# Mutating an antibody Fv against a PRC-barrel protein

The starting design was an antibody Fv modelled against a PRC-barrel domain-containing protein from Thermoproteota. Its heavy chain lay across the target's strands, and its light chain met an acidic helical stretch. All structures here were computed, and every verdict on binding came from a predicted score for the interface, not a measurement.

Target: MDSQIYQSRRKGYSIIDHRFEGRSLEVYTIDGEKLIGLVDEVAAHEIGMYVENNPIIIERASILYMVSGLSDLHGSSECCEKEYILDEDFIGVDVELRLINGQEIGGRIVKITKNEIGIAQGNRALIIPRSKISFIRVGGR

Starting design: VH: QVQLVQSGAEVKKPGASVKVSCKAFGYTFEVHEIHWVRQAPGQGLEWVGWIDPNSGDTNYAQKFQGRVTMTRDTSISTAYMELSRLRSDDTAVYYCARAKIVTRRLDIWGQGTMVTVSS VL: DIQMTQSPSSVSASVGDRVTIACRASESVYYSLNWYQQRPGKAPQLLIYAASRLESGVPSRFSGSGSGTDFTLTINSLQPEDFATYYCQQKFSSPWTFGGGTKLEIK

Predicted complex (target, then binder):
Amino acid sequence: MDSQIYQSRRKGYSIIDHRFEGRSLEVYTIDGEKLIGLVDEVAAHEIGMYVENNPIIIERASILYMVSGLSDLHGSSECCEKEYILDEDFIGVDVELRLINGQEIGGRIVKITKNEIGIAQGNRALIIPRSKISFIRVGGR
Amino acid sequence: QVQLVQSGAEVKKPGASVKVSCKAFGYTFEVHEIHWVRQAPGQGLEWVGWIDPNSGDTNYAQKFQGRVTMTRDTSISTAYMELSRLRSDDTAVYYCARAKIVTRRLDIWGQGTMVTVSS
Amino acid sequence: DIQMTQSPSSVSASVGDRVTIACRASESVYYSLNWYQQRPGKAPQLLIYAASRLESGVPSRFSGSGSGTDFTLTINSLQPEDFATYYCQQKFSSPWTFGGGTKLEIK
């Protein structure tokens, strides 16, 4: 029974899964931010949210804890076929990154790998490990 | 299931206006963008613009600026597109489609609304 | 505006064939390229996003490749339900623009 479900998706790894899309969530990050908004899309390592009219990608590894309604925890957890929301689709996009130490970095994404993100700032590139990112605010729509 | 259901076909005379509705089912309406795309008979797809159902902010293709108005009513999970000063080349099927707000891909489409503009 | 050019405009093929459809952007859209399928009388449906990523529920016989200005949709082992019109679409900049479509007809 449970083995067939595991063939296409990870089961039981995350409480916050695709069923939370459209629901309200409070997220408290390691850099001390409180992000409250609506869940847009859920991936294995990242949560996409709409926070104060901004599209935001939050790294799950930077999350201290989250707050949801108790009734939102019912049912079986299904997560997550998609590993990252922040992928090559974002090359060329201007972003503001918040690092786990609270530092903010603005620039245009020029390269994305599983472990690192390349950000252009003028004539230089910043190479930022995904593990050091708290969340990303996606620029202009 | 998740779906978008649009209002029925319209026949209009040149110079009139049309308002097409798009009602969302099976998801929280405010979370995702609503885009409008049209298709003239036998032709390709043309993007008209989009609305953010949460904020009400809009963005229109330059071609339609000044003639199109997109609105929504969150209490009934419905988006609207109104096109004014209609001409015969506005004859088309008008689709609404939703997009994830972060990745912005048109994953769910309405069935389309035929708008015919003729004398 | 970024212009999207598809080729060919139509193609005739048989069930079981392999078909390749090209899409060219007038300027780089990086990976911000989607593909849609539109069956006769139906709304478009998303097949591929980010140039090569399959949307959930889309059969693995569909694949996309390319980046920058040149993109390809490939359909392996055509099925009867694949006879439709295919559109590429860029979402890199406003206004969003579609290719002119490629009609895939049964031979």
């Amino acid at each position: 029974m449970d083995s067939q479900i595991y063939q296409s998706r990870r089961k039981g790894y995350s409480i916050i899964d695709h069923r939370f899309e459209g629901r309200s969530l409070e997220v408290y990050t390691i850099d001390g931010e409180k992000l409250i908004g609506l869940v847009d899309e859920v991936a294995a390592h990242e949560i996409g949210m709409y926070v104060e009219n901004n599209p935001i990608i939050i790294e799950r590894a930077s999350i201290l804890y989250m707050v949801s309604g108790l009734s939102d925890l019912h049912g079986s957890s299904e997560c997550c076929e998609k590993e990252y929301i922040l992928d090559e689709d974002f090359i060329g996009v201007d972003v503001e990154l918040r690092l786990i130490n609270g530092q903010e970095i603005g620039g245009r994404i020029v390269k994305i790998t599983k472990n690192e993100i390349g950000i252009a700032q003028g004539n230089r590139a910043l190479i930022i490990p995904r593990s050091k990112i708290s969340f990303i605010r996606v620029g202009g729509r | 299931q998740v779906q978008l259901v649009q209002s029925g076909a319209e026949v209009k005379k040149p110079g009139a206006s049309v308002k097409v509705s798009c009602k969302a089912f099976g998801y929280t309406f405010e979370v995702h963008e609503i885009h409008w795309v049209r298709q003239a008979p036998g032709q390709g797809l043309e993007w008209v613009g989009w609305i953010d159902p949460n904020s009400g902010d809009t963005n229109y293709a330059q071609k339609f600026q000044g003639r199109v108005t997109m609105t929504r009513d969150t209490s009934i999970s419905t988006a609207y597109m109104e096109l004014s000063r209609l001409r015969s080349d506005d004859t088309a099927v008008y689709y609404c489609a939703r997009a994830k707000i972060v990745t912005r891909r048109l994953d769910i489409w309405g069935q389309g609304t035929m708008v015919t503009v003729s004398s | 505006d970024i212009q999207m050019t598809q080729s060919p405009s139509s193609v005739s093929a048989s069930v079981g064939d392999r078909v390749t459809i090209a899409c060219r952007a007038s300027e780089s859209v990086y990976y911000s390229l989607n593909w849609y399928q539109q069956r006769p009388g139906k709304a478009p449906q998303l097949l591929i996003y980010a140039a090569s990523r399959l949307e959930s529920g889309v059969p693995s016989r569909f694949s996309g490749s390319g980046s920058g200005t040149d993109f390809t949709l490939t359909i392996n082992s055509l099925q009867p339900e694949d006879f439709a019109t295919y559109y590429c679409q860029q979402k890199f900049s406003s206004p969003w623009t579609f290719g002119g479509g490629t009609k895939l007809e049964i031979k």

H: and L: mark the binder's heavy and light chains, and unprefixed residues belong to the target. Numbering is sequential along each chain.

CDR-H3 sat at the centre. The backbones of H:I101 and H:V102 hydrogen-bonded to D40, and H:V102 nestled among G48, P55, I57 and F90. Salt bridges surrounded this core, including H:K100 to E21, H:R105 to E41, H:E33 to R141 and L:K91 to D89.

## H:I101→L/L:Y30→F

H:I101 lay against D40, Y50 and R141, while L:Y30 in CDR-L1 covered I91 and G92. The variant was predicted to bind worse than the start and was dropped. Leucine kept the backbone bond and Y50 but lost its packing against D40 and R141, whereas phenylalanine kept both of tyrosine's contacts. Isoleucine's branching may fit better, though the mutations were not tested separately.

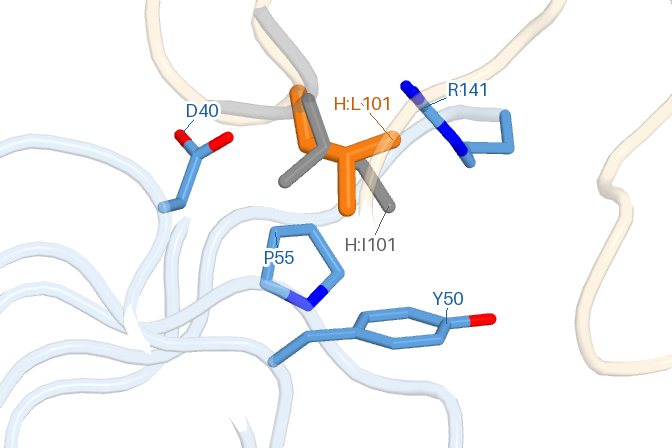
H:I101→L with D40, Y50, P55 and R141, showing the old side chain in gray, the new in orange and target residues in blue. Only one of the repeated predictions is pictured each time, with dashes for its possible hydrogen bonds; a bond that most other predictions lack is treated as absent in the text.

## H:S55→H/L:A50→H

H:S55 in CDR-H2 only grazed Y50 and N53, and L:A50 in CDR-L2 sat against D89. Predicted binding was sharply reduced, so the start remained the working design. The complex could not be placed reliably, leaving the new contacts unknown. A ring replacing alanine's methyl group may have crowded the helix.

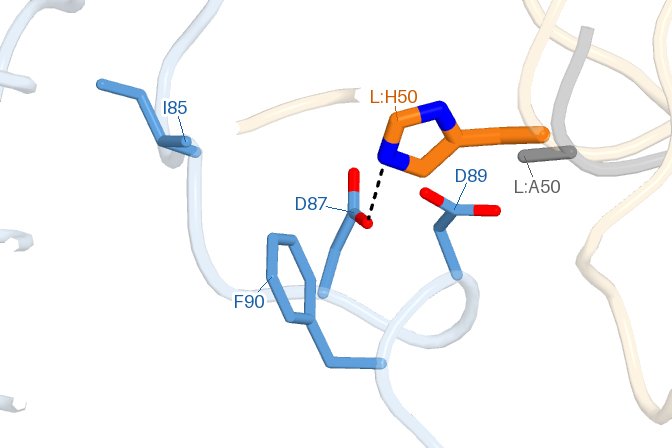
L:A50→H beside I85, D87, D89 and F90.

## H:H32→Y/H:N54→L

H:H32 in CDR-H1 hydrogen-bonded to D40, and H:N54 in CDR-H2 touched Y50. The pair was predicted to be tolerated, scoring about level with the start, and was not kept. Tyrosine gave up D40 and merely brushed E21, while leucine retained Y50. A new contact between H:K100 and E41 may have offset the lost bond.

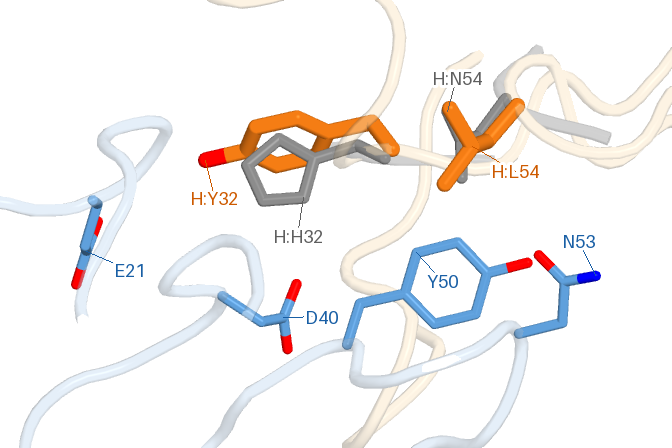
H:N54→L and H:H32→Y with E21, D40, Y50 and N53.

## L:A50→R/L:R53→V

Both CDR-L2 residues faced the acidic stretch, L:A50 touching D89 and L:R53 forming salt bridges with D87 and E88. The variant scored far below the working design and was discarded. No dependable structure emerged. Valine cannot form salt bridges, and arginine at L:50 may have been too bulky despite its complementary charge.

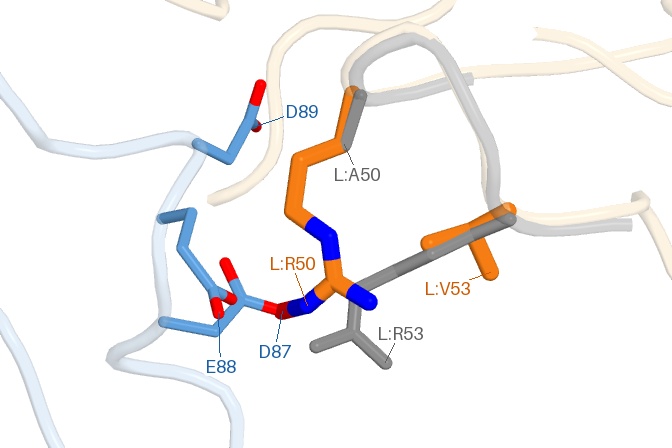
L:A50→R and L:R53→V facing D87, E88 and D89.

## L:A50→M/L:F92→W

L:A50 rested against D89, and L:F92 in CDR-L3 against G92. Enlarging both was predicted to be severely damaging, and neither mutation was retained. The binding mode was too uncertain to read. Crowding at L:50 would fit histidine, arginine and methionine alike, although each came with a second mutation.

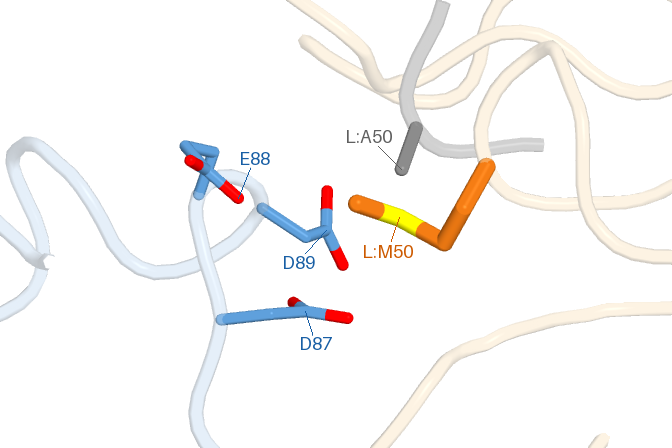
L:A50→M near D87, E88 and D89.

## L:Y30→T/L:R53→P

L:Y30 covered I91 and G92, and L:R53 paired with D87 and E88. This variant was predicted to bind far worse, leaving the working design unchanged. Its placement was unreliable, so any explanation is tentative. Proline removes a positive charge and constrains the backbone, while threonine offers I91 less nonpolar surface.

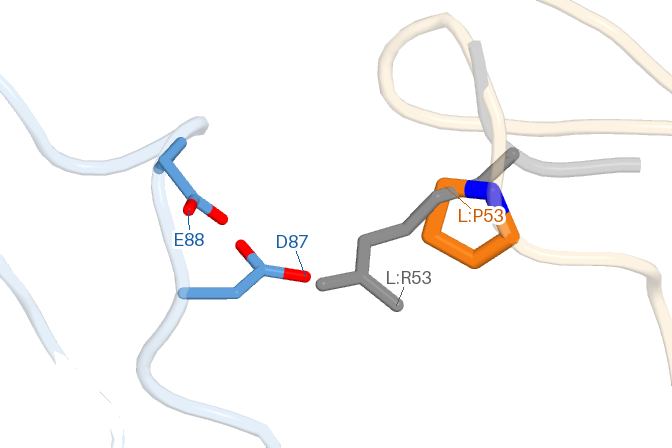
L:R53→P with D87 and E88.

## H:E33→G/L:Y30→G

H:E33 in CDR-H1 formed a salt bridge with R141, and L:Y30 lay over I91 and G92. Predicted binding was reduced, and the glycines were set aside. Neither held a lasting target contact, and H:I101 lost Y50 while H:T103 lost F90. Removing both side chains probably cost more than H:V102 recovered through new contacts with I85 and R141.

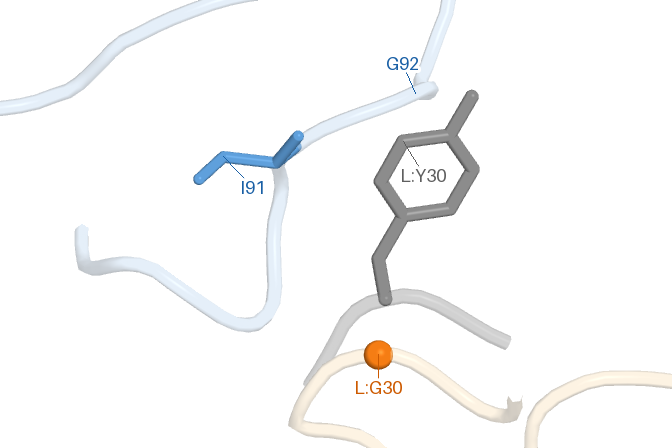
L:Y30→G next to I91 and G92.

## H:H32→Y/H:K100→R

H:H32 hydrogen-bonded to D40, and H:K100 in CDR-H3 paired with E21. The variant scored above the start and became the working design. Both new residues hydrogen-bonded to the backbone of D40, and arginine kept the E21 bridge. H:V102 and H:R104 gained hydrogen bonds to R141, although H:T103 lost its bond to E41. The added anchoring around D40 and R141 plausibly helped, but neither mutation could be credited alone.

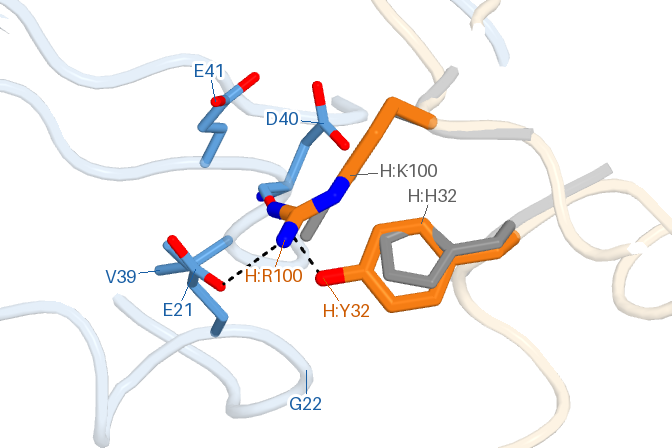
H:K100→R and H:H32→Y among E21, G22, V39, D40 and E41.

## H:V31→F/L:Y30→L

H:V31 in CDR-H1 touched G22 and L38, and L:Y30 touched I91 and G92. Predicted binding was improved, and both mutations were carried forward. Phenylalanine spanned L38 and Y50, while leucine kept I91. H:Y32 traded its D40 bond for contact with L38, H:R100 added a salt bridge to D40, and H:T28 let go of G22. Fuller coverage of the nonpolar patch on the strands may explain the gain, with leucine apparently sufficient to cover I91.

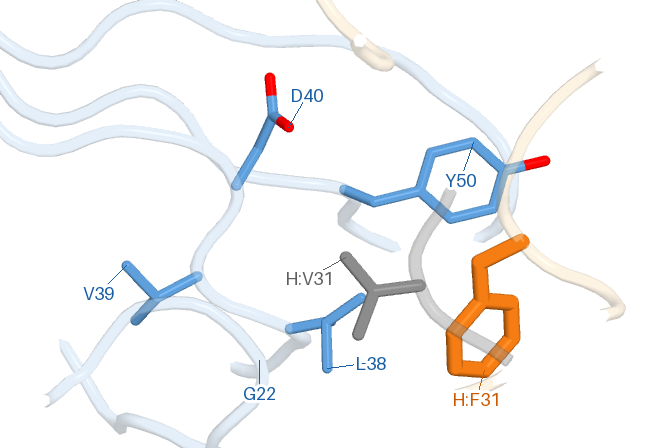
H:V31→F with G22, L38, V39, D40 and Y50.

## H:T103→R/H:R104→E

In CDR-H3, H:T103 leaned on F90 and H:R104 lay alongside R141. The pair was predicted to be highly damaging and was rejected. The model gave no trustworthy arrangement. Although glutamate might seem a good partner for R141, it added negative charge near a largely acidic surface, and arginine may not have fitted beside F90.

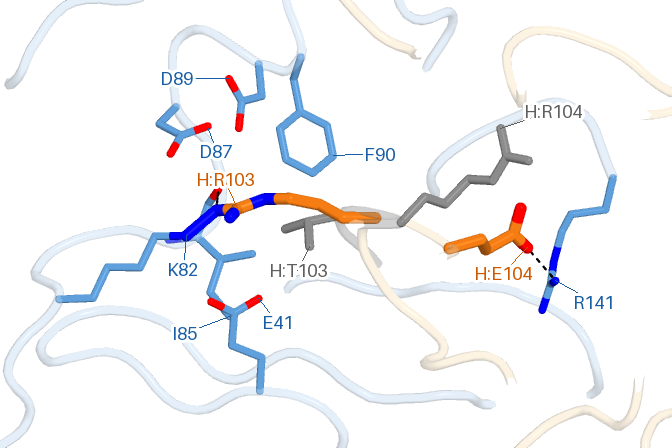
H:T103→R and H:R104→E amid E41, K82, I85, D87, D89, F90 and R141.

## H:E33→G/L:R53→N

In the working design, H:E33 paired with R141 and L:R53 with E88. The variant scored below that design and was not adopted. Glycine made no stable contact, and asparagine hydrogen-bonded to D87 instead. A neutral hydrogen bond was probably poor compensation for the lost charge pairing.

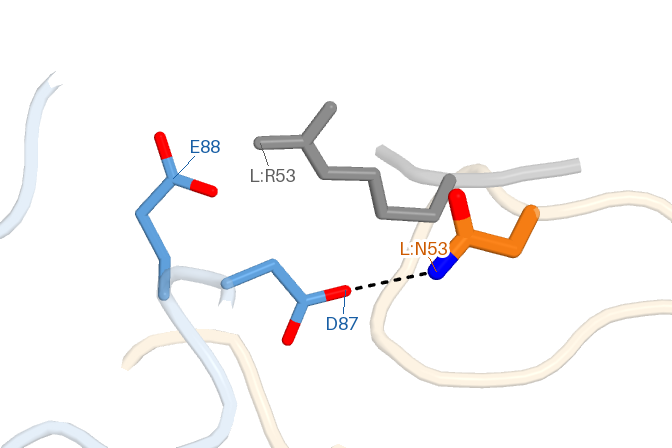
L:R53→N beside D87 and E88.

## H:F31→V/H:E33→F

H:F31, here reverted to valine, had covered L38 and Y50, and H:E33 had paired with R141. The variant was predicted to bind worse, so the working design stood. Valine returned to G22 and L38, the new phenylalanine only skimmed Y50, and H:R100 lost its D40 salt bridge. A ring at H:33 apparently could not replace one at H:31, though losing the glutamate may also have mattered.

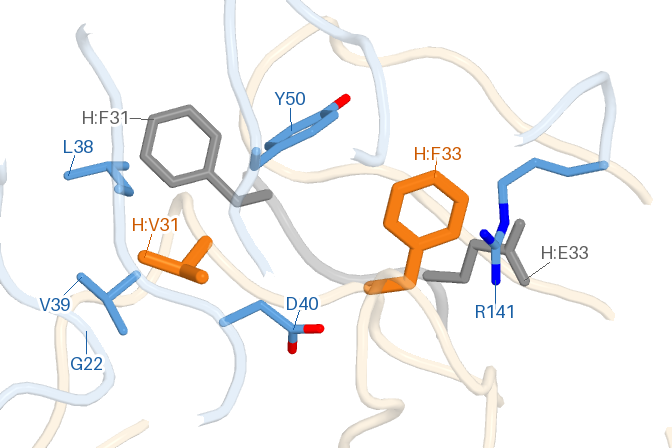
H:F31→V and H:E33→F with G22, L38, V39, D40, Y50 and R141.

## H:N54→L/H:R100→K

H:N54 now made only glancing contact with N53, while H:R100 bridged E21 and D40 and bonded to the D40 backbone. The pair was predicted to be advantageous and entered the working design. The restored lysine kept those interactions and also fitted closely against D40 and E41, whereas leucine stayed peripheral. H:R105 switched from E41 to D87 and D89, L:E55 paired with K82, and H:E33 lost its R141 bridge. The gain may reflect this rearranged charge network. It also suggested that arginine at H:100 was not essential.

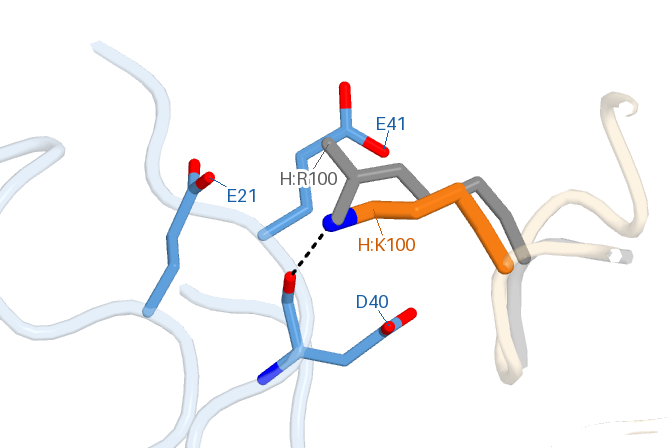
H:R100→K with E21, D40 and E41.

## H:D57→N/L:W96→Y

Neither H:D57 in CDR-H2 nor L:W96 in CDR-L3 touched the target consistently. Predicted binding was reduced, and both mutations were dropped. The replacements made no persistent contact either, so direct contacts did not explain the result. H:R105 moved back from D87 and D89 to E41, hinting at an indirect effect.

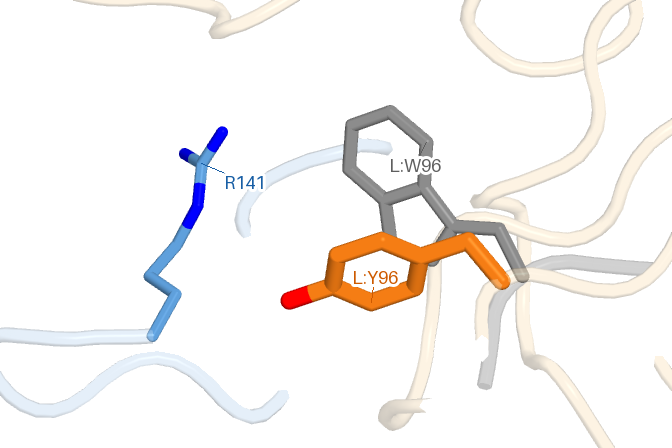
L:W96→Y shown with R141.

## The resulting design

The best design came from the H:N54→L/H:R100→K variant: VH: QVQLVQSGAEVKKPGASVKVSCKAFGYTFEFYEIHWVRQAPGQGLEWVGWIDPLSGDTNYAQKFQGRVTMTRDTSISTAYMELSRLRSDDTAVYYCARAKIVTRRLDIWGQGTMVTVSS VL: DIQMTQSPSSVSASVGDRVTIACRASESVLYSLNWYQQRPGKAPQLLIYAASRLESGVPSRFSGSGSGTDFTLTINSLQPEDFATYYCQQKFSSPWTFGGGTKLEIK

Its net mutations were H:V31→F/H:H32→Y/H:N54→L/L:Y30→L. It was predicted to bind far better than the start, with a confidently modelled interface. Because H:H32→Y/H:N54→L alone had left predicted binding about unchanged, the gain depended on adding H:V31→F/L:Y30→L.

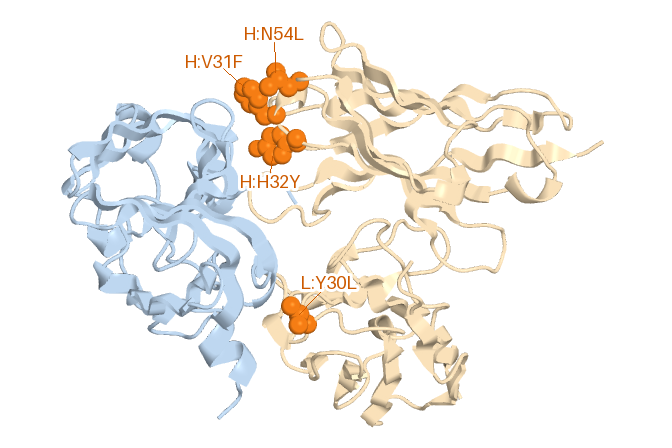
The whole final complex, with the target pale blue, the binder pale orange and side chains differing from the start as orange spheres.

## What this target wants

The predictions favor a CDR-H3 core in which H:I101 and H:V102 bond to D40 through their backbones and cover Y50, P55 and I57, with compact H:T103 against F90. On the flanks, they favor an aromatic ring at H:31 across L38 and Y50, together with leucine at L:30 against I91.

The target's acids are best met by positive side chains: lysine or arginine at H:100 for E21 and D40, and H:R105, L:R53 and L:K91 for D87 through D89. Glutamate at H:33 also appears worth keeping, although its salt bridge was absent from the final model.

The predictions disfavor bulk at L:50, loss of charge at L:53, very small residues at L:30, and H:T103→R/H:R104→E. These cautions all rest on paired mutations, so they are firmest where different pairs agreed, as at L:50 and L:53.